Changing a minibinder against a STAS/SEC14 domain protein

The target is a STAS/SEC14 domain-containing protein from Thalassotalea.

Target sequence: MNKQFSAHGYCEIEVADNIIYIDAFGPWNEEYFEILHQKLMATRGLVDQNNFGVYLQPKGEAIATVNGVTKHTAFLMQSKVKVVAINLSECDTKFVTKDLCARIYTSCDIKHQFFDDKDQAQAWLGSFIQTVD

Starting minibinder: MKEEREEMIKEIEKKLDEIEARGKIEDEADIYFLQNALPALINGPDDEEFRILKERIRRALRKLQ

The predicted pose of the binder on its target:
């Protein structure tokens, strides 16, 4: 593709206790995932690469272009992320987003589960992720 | 409804084929939504999920005429 678009969507990333917390406002195109992947690469030194998880909170119309999904799936296949918890409570497209995330993570053999409550998602992640300084 | 869901799948497929044939660029949120909704419909939403999904699909199809 010779054309390049501005990134659609944005995210806010924080790291604590070997968990990467991502608030992600959709919809998302391929250019957004380029930015997301750069930000995630910057977190590599902040988590134990053999023992980290992701808390994802999709917001708005949390859907992605076909090319964006392909790019993100390839990135995740090279990742060592242990588990992903997805909190759908603020997602406007819950069923579609749930289907999308399930397809991506299953194709990468990444353990994942869906929640409507942040505390429950964090507790679930905590059962897999050792929090050690 | 299963019959209505299957008809909607065909309508989405037809619309996406028309857009592809015209060389439409994939930088439009309604196109993104239809691309994501199609596999979700195939997986089989329950009645409430389908009702919500149907409303958004109809809006996207109308705006992409």
């Amino acid at each position: 593709m010779n054309k390049q678009f501005s990134a659609h969507g944005y995210c806010e990333i924080e790291v604590a206790d070997n968990i990467i917390y991502i608030d992600a406002f959709g919809p998302w195109n391929e250019e957004y995932f380029e930015i997301l992947h750069q930000k995630l690469m910057a977190t590599r030194g902040l988590v134990d690469q053999n023992n980290f998880g992701v808390y994802l909170q999709p917001k708005g119309e949390a859907i992605a272009t076909v090319n964006g999904v392909t790019k993100h799936t390839a990135f995740l296949m090279q990742s060592k992320v242990k588990v992903v918890a997805i909190n759908l409570s603020e997602c406007d497209t819950k069923f579609v987003t749930k289907d999308l995330c399930a397809r991506i993570y299953t194709s990468c053999d990444i353990k994942h589960q869906f929640f409507d409550d942040k505390d429950q998602a964090q507790a679930w992640l905590g059962s897999f992720i050792q929090t050690v300084d | 409804m299963k019959e209505e869901r299957e008809e909607m799948i065909k309508e989405i497929e037809k619309k996406l084929d028309e857009i592809e044939a015209r060389g439409k660029i994939e930088d439009e949120a309604d196109i993104y939504f239809l691309q994501n909704a199609l596999p979700a419909l195939i997986n089989g939403p329950d009645d409430e999920e389908f009702r919500i999904l149907k409303e958004r699909i109809r809006r996207a199809l109308r705006k992409l005429q």

All structures and binding outcomes here are computed predictions, and none has been measured.

Trial 1 changes the binder with Y32V, N36Y and A40F in helix 2 and P45E in the following loop, and is predicted to weaken binding. The model cannot place it reliably. Originally, Y32 lies against target P27 and T65, while N36 hydrogen-bonds to the backbone of target A64. An aromatic ring at 36 may be unable to preserve that bond.

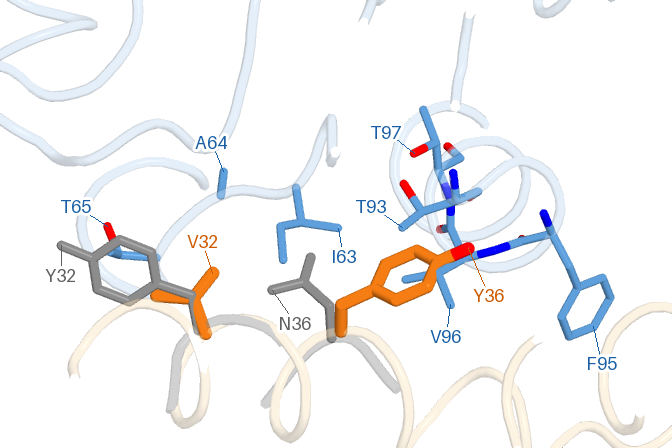
Y32V and N36Y overlaid on the earlier pose near target I63, A64 and T65, with old side chains gray, new ones orange and target residues blue. Each close-up shows one of several predicted models, with close polar atoms joined by dashes; some don't hold up in repeat predictions, and the text doesn't count them.

Trial 2 combines Q35L, N36E and P39E in helix 2 and is a poorer predicted binder. Its placement is uncertain. Q35 originally touches target V66, and P39 target R103. Glutamate at 36, unlike asparagine, cannot donate a hydrogen bond, and may put a charge beside the target's greasy I63 and V96.

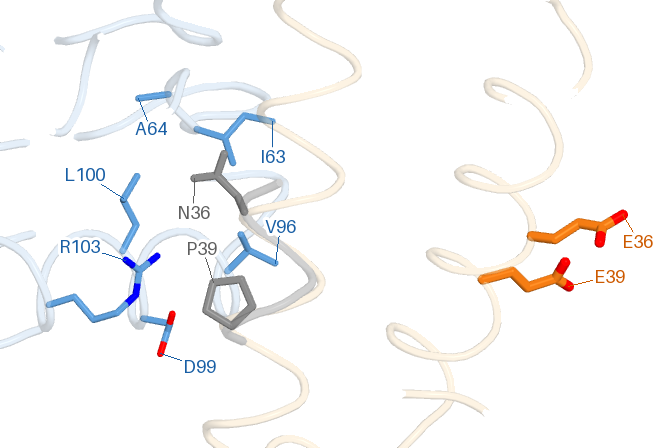
P39E and N36E overlaid on the earlier pose near target I63, A64 and R103.

Trial 3, with Y32L, F33Y and A37E in helix 2 and R56I in helix 3, scores below the start. No dependable pose emerges. Isoleucine cannot keep R56's salt bridge to target E61, and tyrosine adds a polar hydroxyl where F33 meets target I63, T93 and V96. Either could matter.

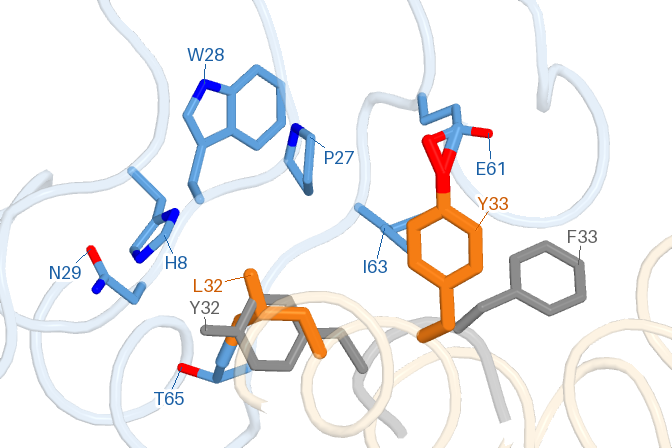
Y32L and F33Y near target P27, I63 and T65.

Trial 4 makes I25V in the first loop, N36S and A40L in helix 2, and L53Q in helix 3, and is computed to be unfavorable. Docking is again unresolved. Binder A40 and L53 both start against target F95 and V96, so added bulk at one and polarity at the other may disturb a hydrophobic fit.

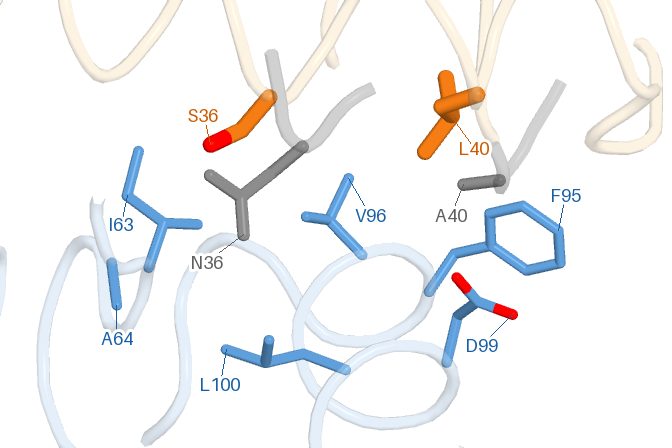
N36S and A40L near target A64, F95 and V96.

Trial 5 brings M8L in helix 1 with A29T and P39E in helix 2, and is predicted to strengthen binding. Threonine rests on target P27, which alanine only grazes. E39 keeps the contact with target R103, whose charge it complements, and removing proline may steady the helix. L8 has no lasting target contact. The credit cannot be divided, and all three changes are kept.

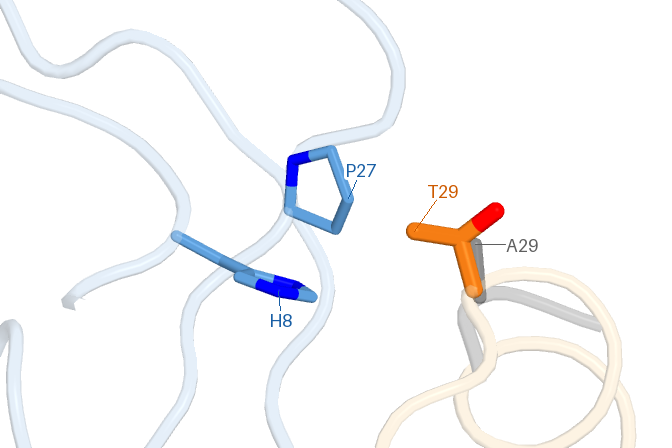
A29T beside target H8 and P27.

Trial 6 pairs D27M in the first loop with Q35H in helix 2 and scores below the best design so far. Methionine touches target F5, H8 and N29 but gives up aspartate's hydrogen bond to H8. Histidine only brushes target V66, and binder T29 leaves target P27. The broader contact at 27 apparently does not offset these losses.

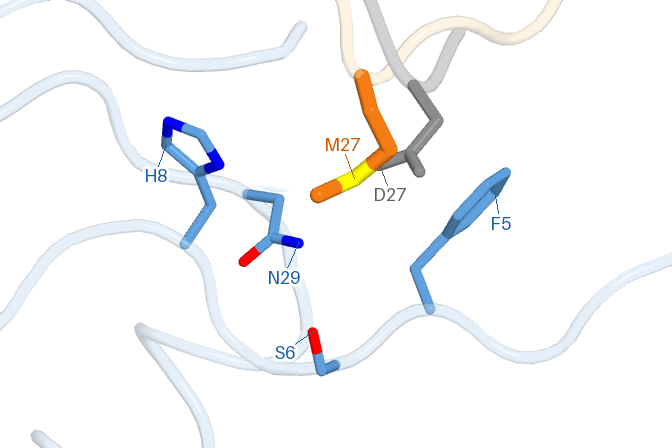
D27M near target F5, H8 and N29.

Trial 7, E39I and A40H in helix 2 plus E49K in helix 3, is a much poorer predicted binder. The model finds no settled arrangement. The changes remove an acid beside target R103 and reverse a charge beside target F95, while histidine may crowd the space alanine occupies against target F95, V96 and D99.

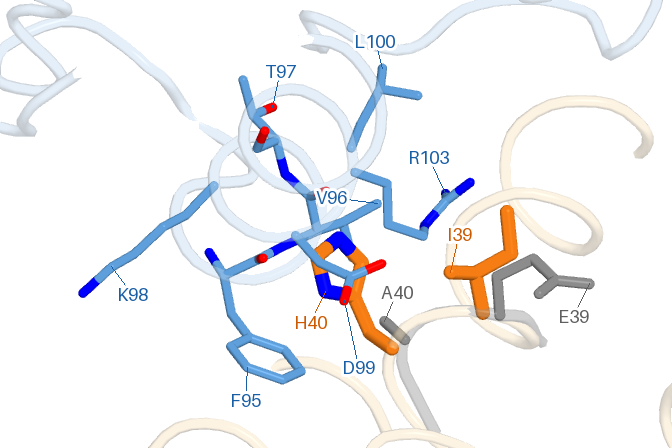
A40H and E39I overlaid on the earlier pose near target F95, D99 and R103.

Trial 8 makes D27Q in the first loop and D30E, Y32I and N43H in helix 2, and is computed to be favorable. Isoleucine keeps target P27 and T65 and trades N29 for I63 and A64, suggesting that a compact, branched side chain suits this loop surface. Q27 hydrogen-bonds to target N29 instead of H8. H43 retains the hydrogen bond to target D99 and also reaches R103, while E30 stays off the interface. The whole set carries forward.

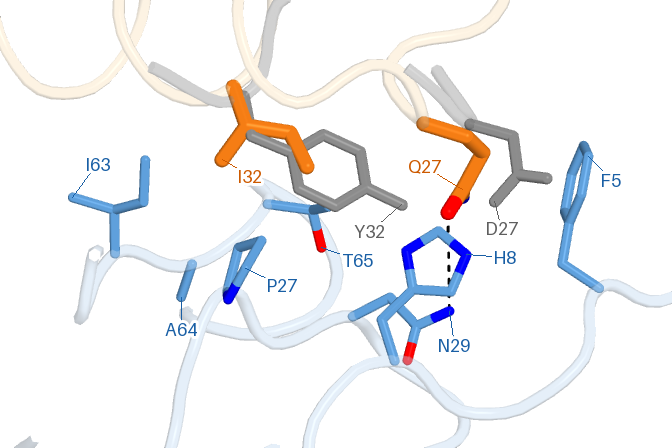
Y32I and D27Q near target H8, P27, N29 and I63.

Trial 9 introduces N36I and E39D in helix 2 and is far less likely to bind, by the model. Its pose is undetermined. Isoleucine's side chain cannot hydrogen-bond to the backbone of target A64, and aspartate offers less reach than glutamate toward target R103.

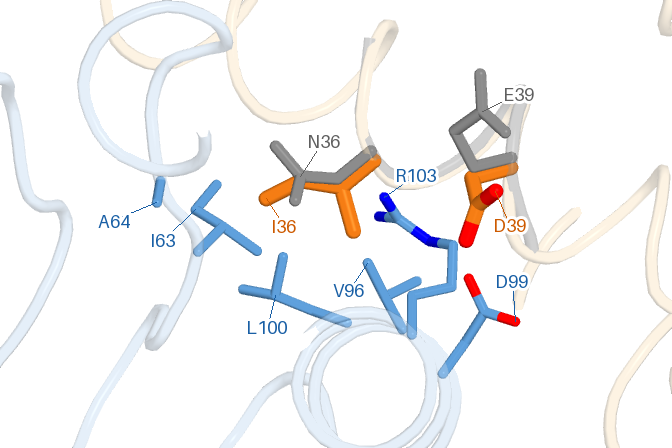
N36I and E39D overlaid on the earlier pose near target A64 and R103.

Trial 10 combines I32N and H43T in helix 2, P45F in the second loop and L53N in helix 3, and scores far below the best design so far. No reliable complex forms in the model. Asparagines replace hydrophobic side chains facing target I63 and F95, which plausibly costs packing.

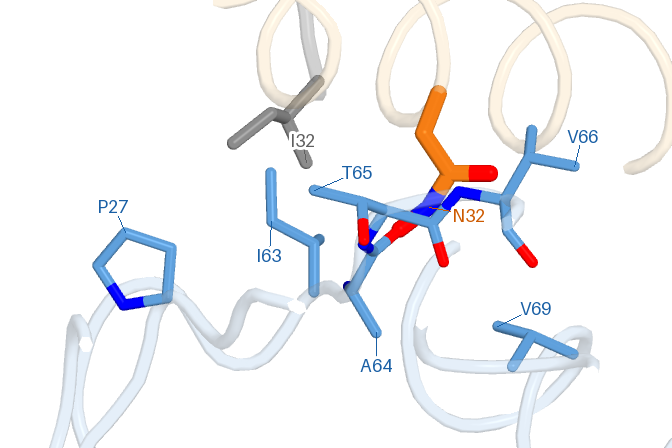
I32N near target P27, I63 and T65.

Trial 11, with N36H, P45L, E49K and L53Q, is predicted to weaken binding greatly. Its position on the target is unclear. Besides replacing the asparagine that bonds to target A64, it alters the binder's second loop and helix 3 where they surround target F95, so the cause could lie at either site.

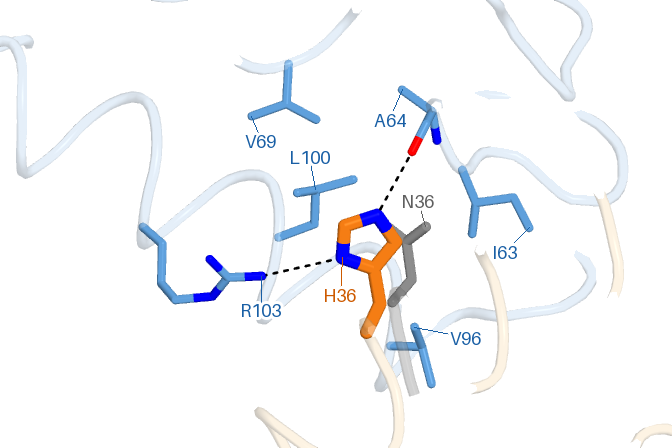
N36H near target I63, A64 and V96.

Trial 12 makes I32Y, E39I and A40K in helix 2 and E49R in helix 3, and is a poorer predicted binder. It docks differently. Y32 hydrogen-bonds to the backbone of target P27, I39 moves to target I63 through V66, and K40 forms a salt bridge with target E61. Positions 40 and 49 both leave target F95, a loss the new bonds seem not to repay.

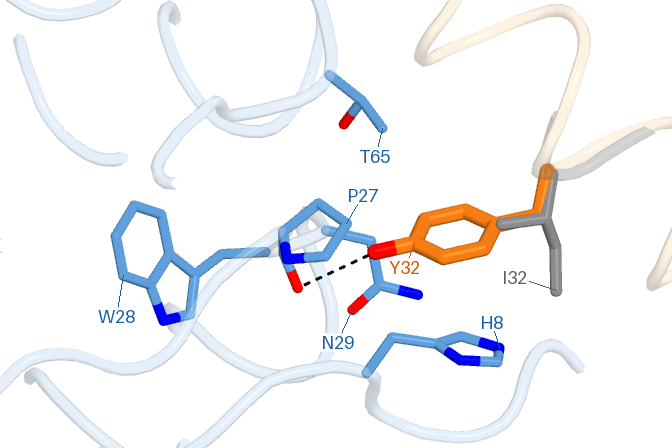
I32Y near target H8, P27 and N29, with the old binder overlaid on the new pose.

Trial 13 pairs E26T in the first loop with I32F in helix 2 and is computed to be strongly unfavorable. The model gives no trustworthy placement. Both original residues touch target T65. A rigid ring may fit there less well than isoleucine, though the shorter side chain at 26 could also be responsible.

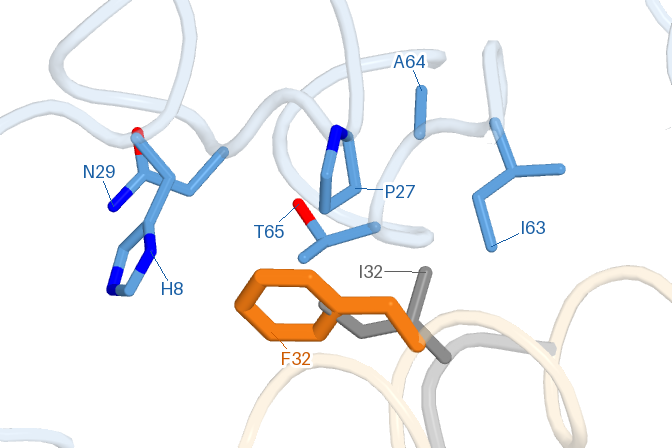
I32F near target P27, I63 and T65.

Trial 14 brings E18K in helix 1, Q27N in the first loop, and Q35E and H43N in helix 2, and is a much poorer predicted binder. N27 loses glutamine's contacts with target F5, H8 and N29, and E35 only skims target V66. N43 still bonds to target D99 but misses R103, while K18 stays clear of the target. The shorter side chains may loosen this pose.

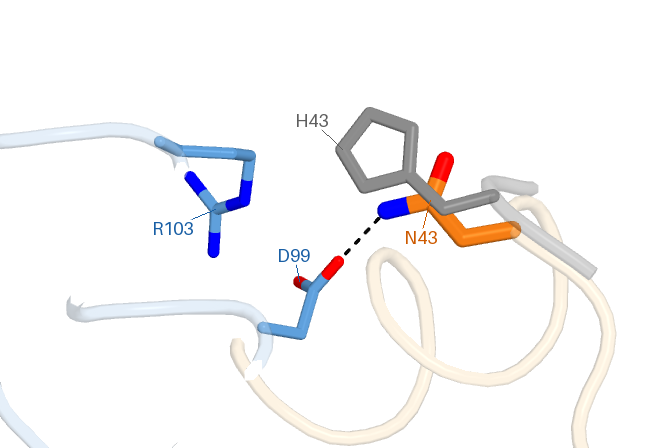
H43N beside target D99 and R103.

Trial 15, with M1S at the N terminus, I31V and Q35E in helix 2, and I52K in helix 3, scores above the best design so far. None of the new residues holds a steady target contact, and position 35 lets go of target V66. The pose shifts away from target F5 and engages helix 1: binder E4 forms a salt bridge with target K98, and binder E7 and L8 meet target F95. The benefit seems indirect, and all these changes are retained.

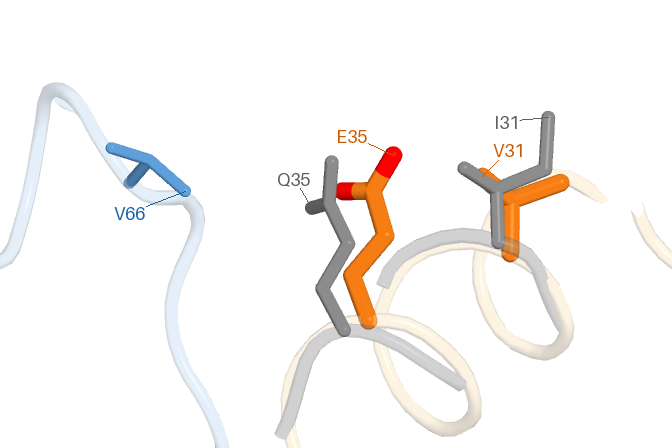
Q35E and I31V with target V66.

Trial 16 makes Q27N in the first loop and K63E in helix 3, and is predicted to strengthen binding greatly. Neither position steadily touches the target before or after. Binder T29 gains contact with target E61, but that hardly explains so large a gain. Unlike in trial 14, Q27 now has no contacts to lose. Both changes carry forward.

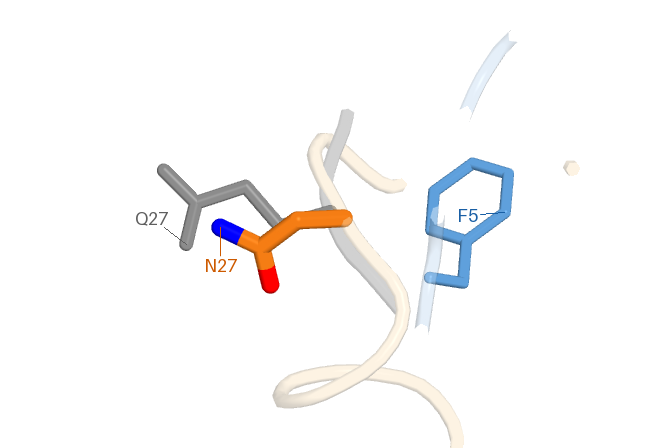
Q27N with target F5.

Trial 17 combines E7L and L8H in helix 1 with E28I and F33Y in helix 2, and is far less likely to bind, by the model. L7 stays on target F95, Y33 keeps phenylalanine's partners, and position 28 remains unengaged. However, the histidine at 8 loses target V96, as does binder E11's hydrogen bond to that residue's backbone. Helix 1 may be seated less snugly.

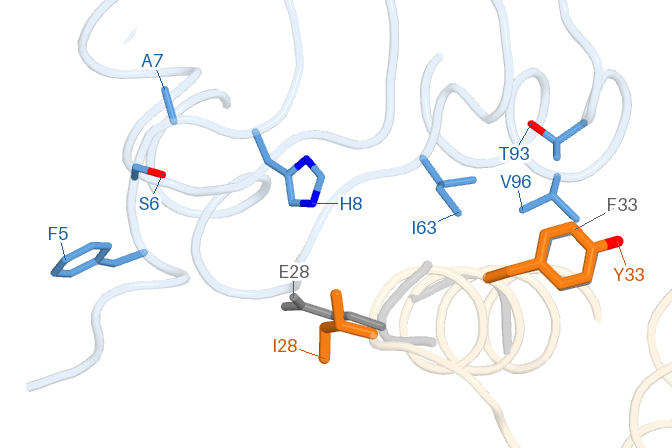
F33Y and E28I with target I63, T93 and V96.

Trial 18, N27W in the first loop with I32V in helix 2, is computed to be unfavorable. Tryptophan finds no lasting partner, and binder T29 loses target E61. Valine still touches target I63, A64 and T65 but, being one carbon smaller, may fill the space less well.

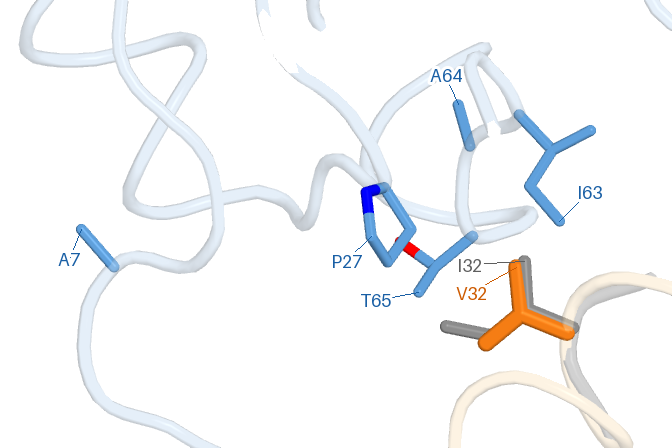
I32V near target I63, A64 and T65.

Trial 19 makes L8I in helix 1 with V31Y and I32V in helix 2, and scores far below the best design so far. I8 keeps target F95 and V96, V32 keeps isoleucine's partners, and position 31 remains off the interface. The contacts do not explain the drop.

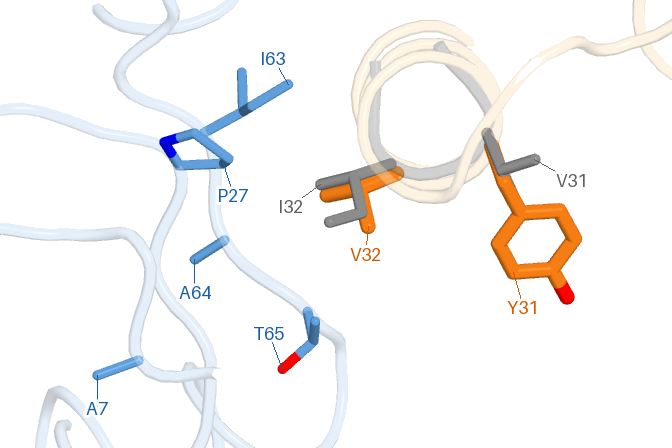
I32V and V31Y near target I63, A64 and T65.

The best design overall comes from trial 16 and includes the changes from trials 5, 8 and 15. It is a far better predicted binder than the start, with a confidently modelled interface.

Final sequence: SKEEREELIKEIEKKLDEIEARGKIENETEVIFLENALEALIHGPDDEEFRKLKERIRRALRELQ

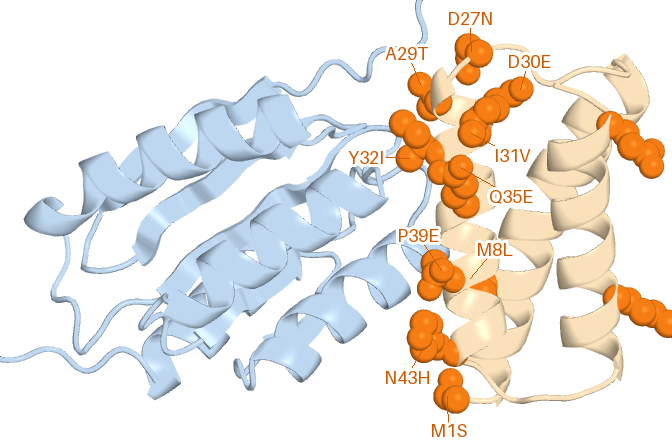
The final complex, with the target pale blue, the binder pale orange and side chains that differ from the start as orange spheres.

The predictions favor a binder that covers the target's I63 to T65 loop and its helix bearing F95 and V96. On binder helix 2, they favor isoleucine at 32 and phenylalanine at 33 for hydrophobic packing, asparagine at 36 to bond with the backbone of target A64, and a small alanine at 40. Threonine at 29 and histidine at 43 extend the contact to target P27 and R103. On helix 1, they favor leucine at 8 against target F95 and V96, glutamate at 11 bonding to the target backbone from K94 to V96, and charges complementing target K98 and E61, supplied by binder E4 and K15.

The predictions argue against replacing binder N36, enlarging A40, making L53 polar or exchanging I32 for a smaller, polar or aromatic residue. Since every trial changes several positions together, these preferences are inferred from patterns, and they may depend on the pose.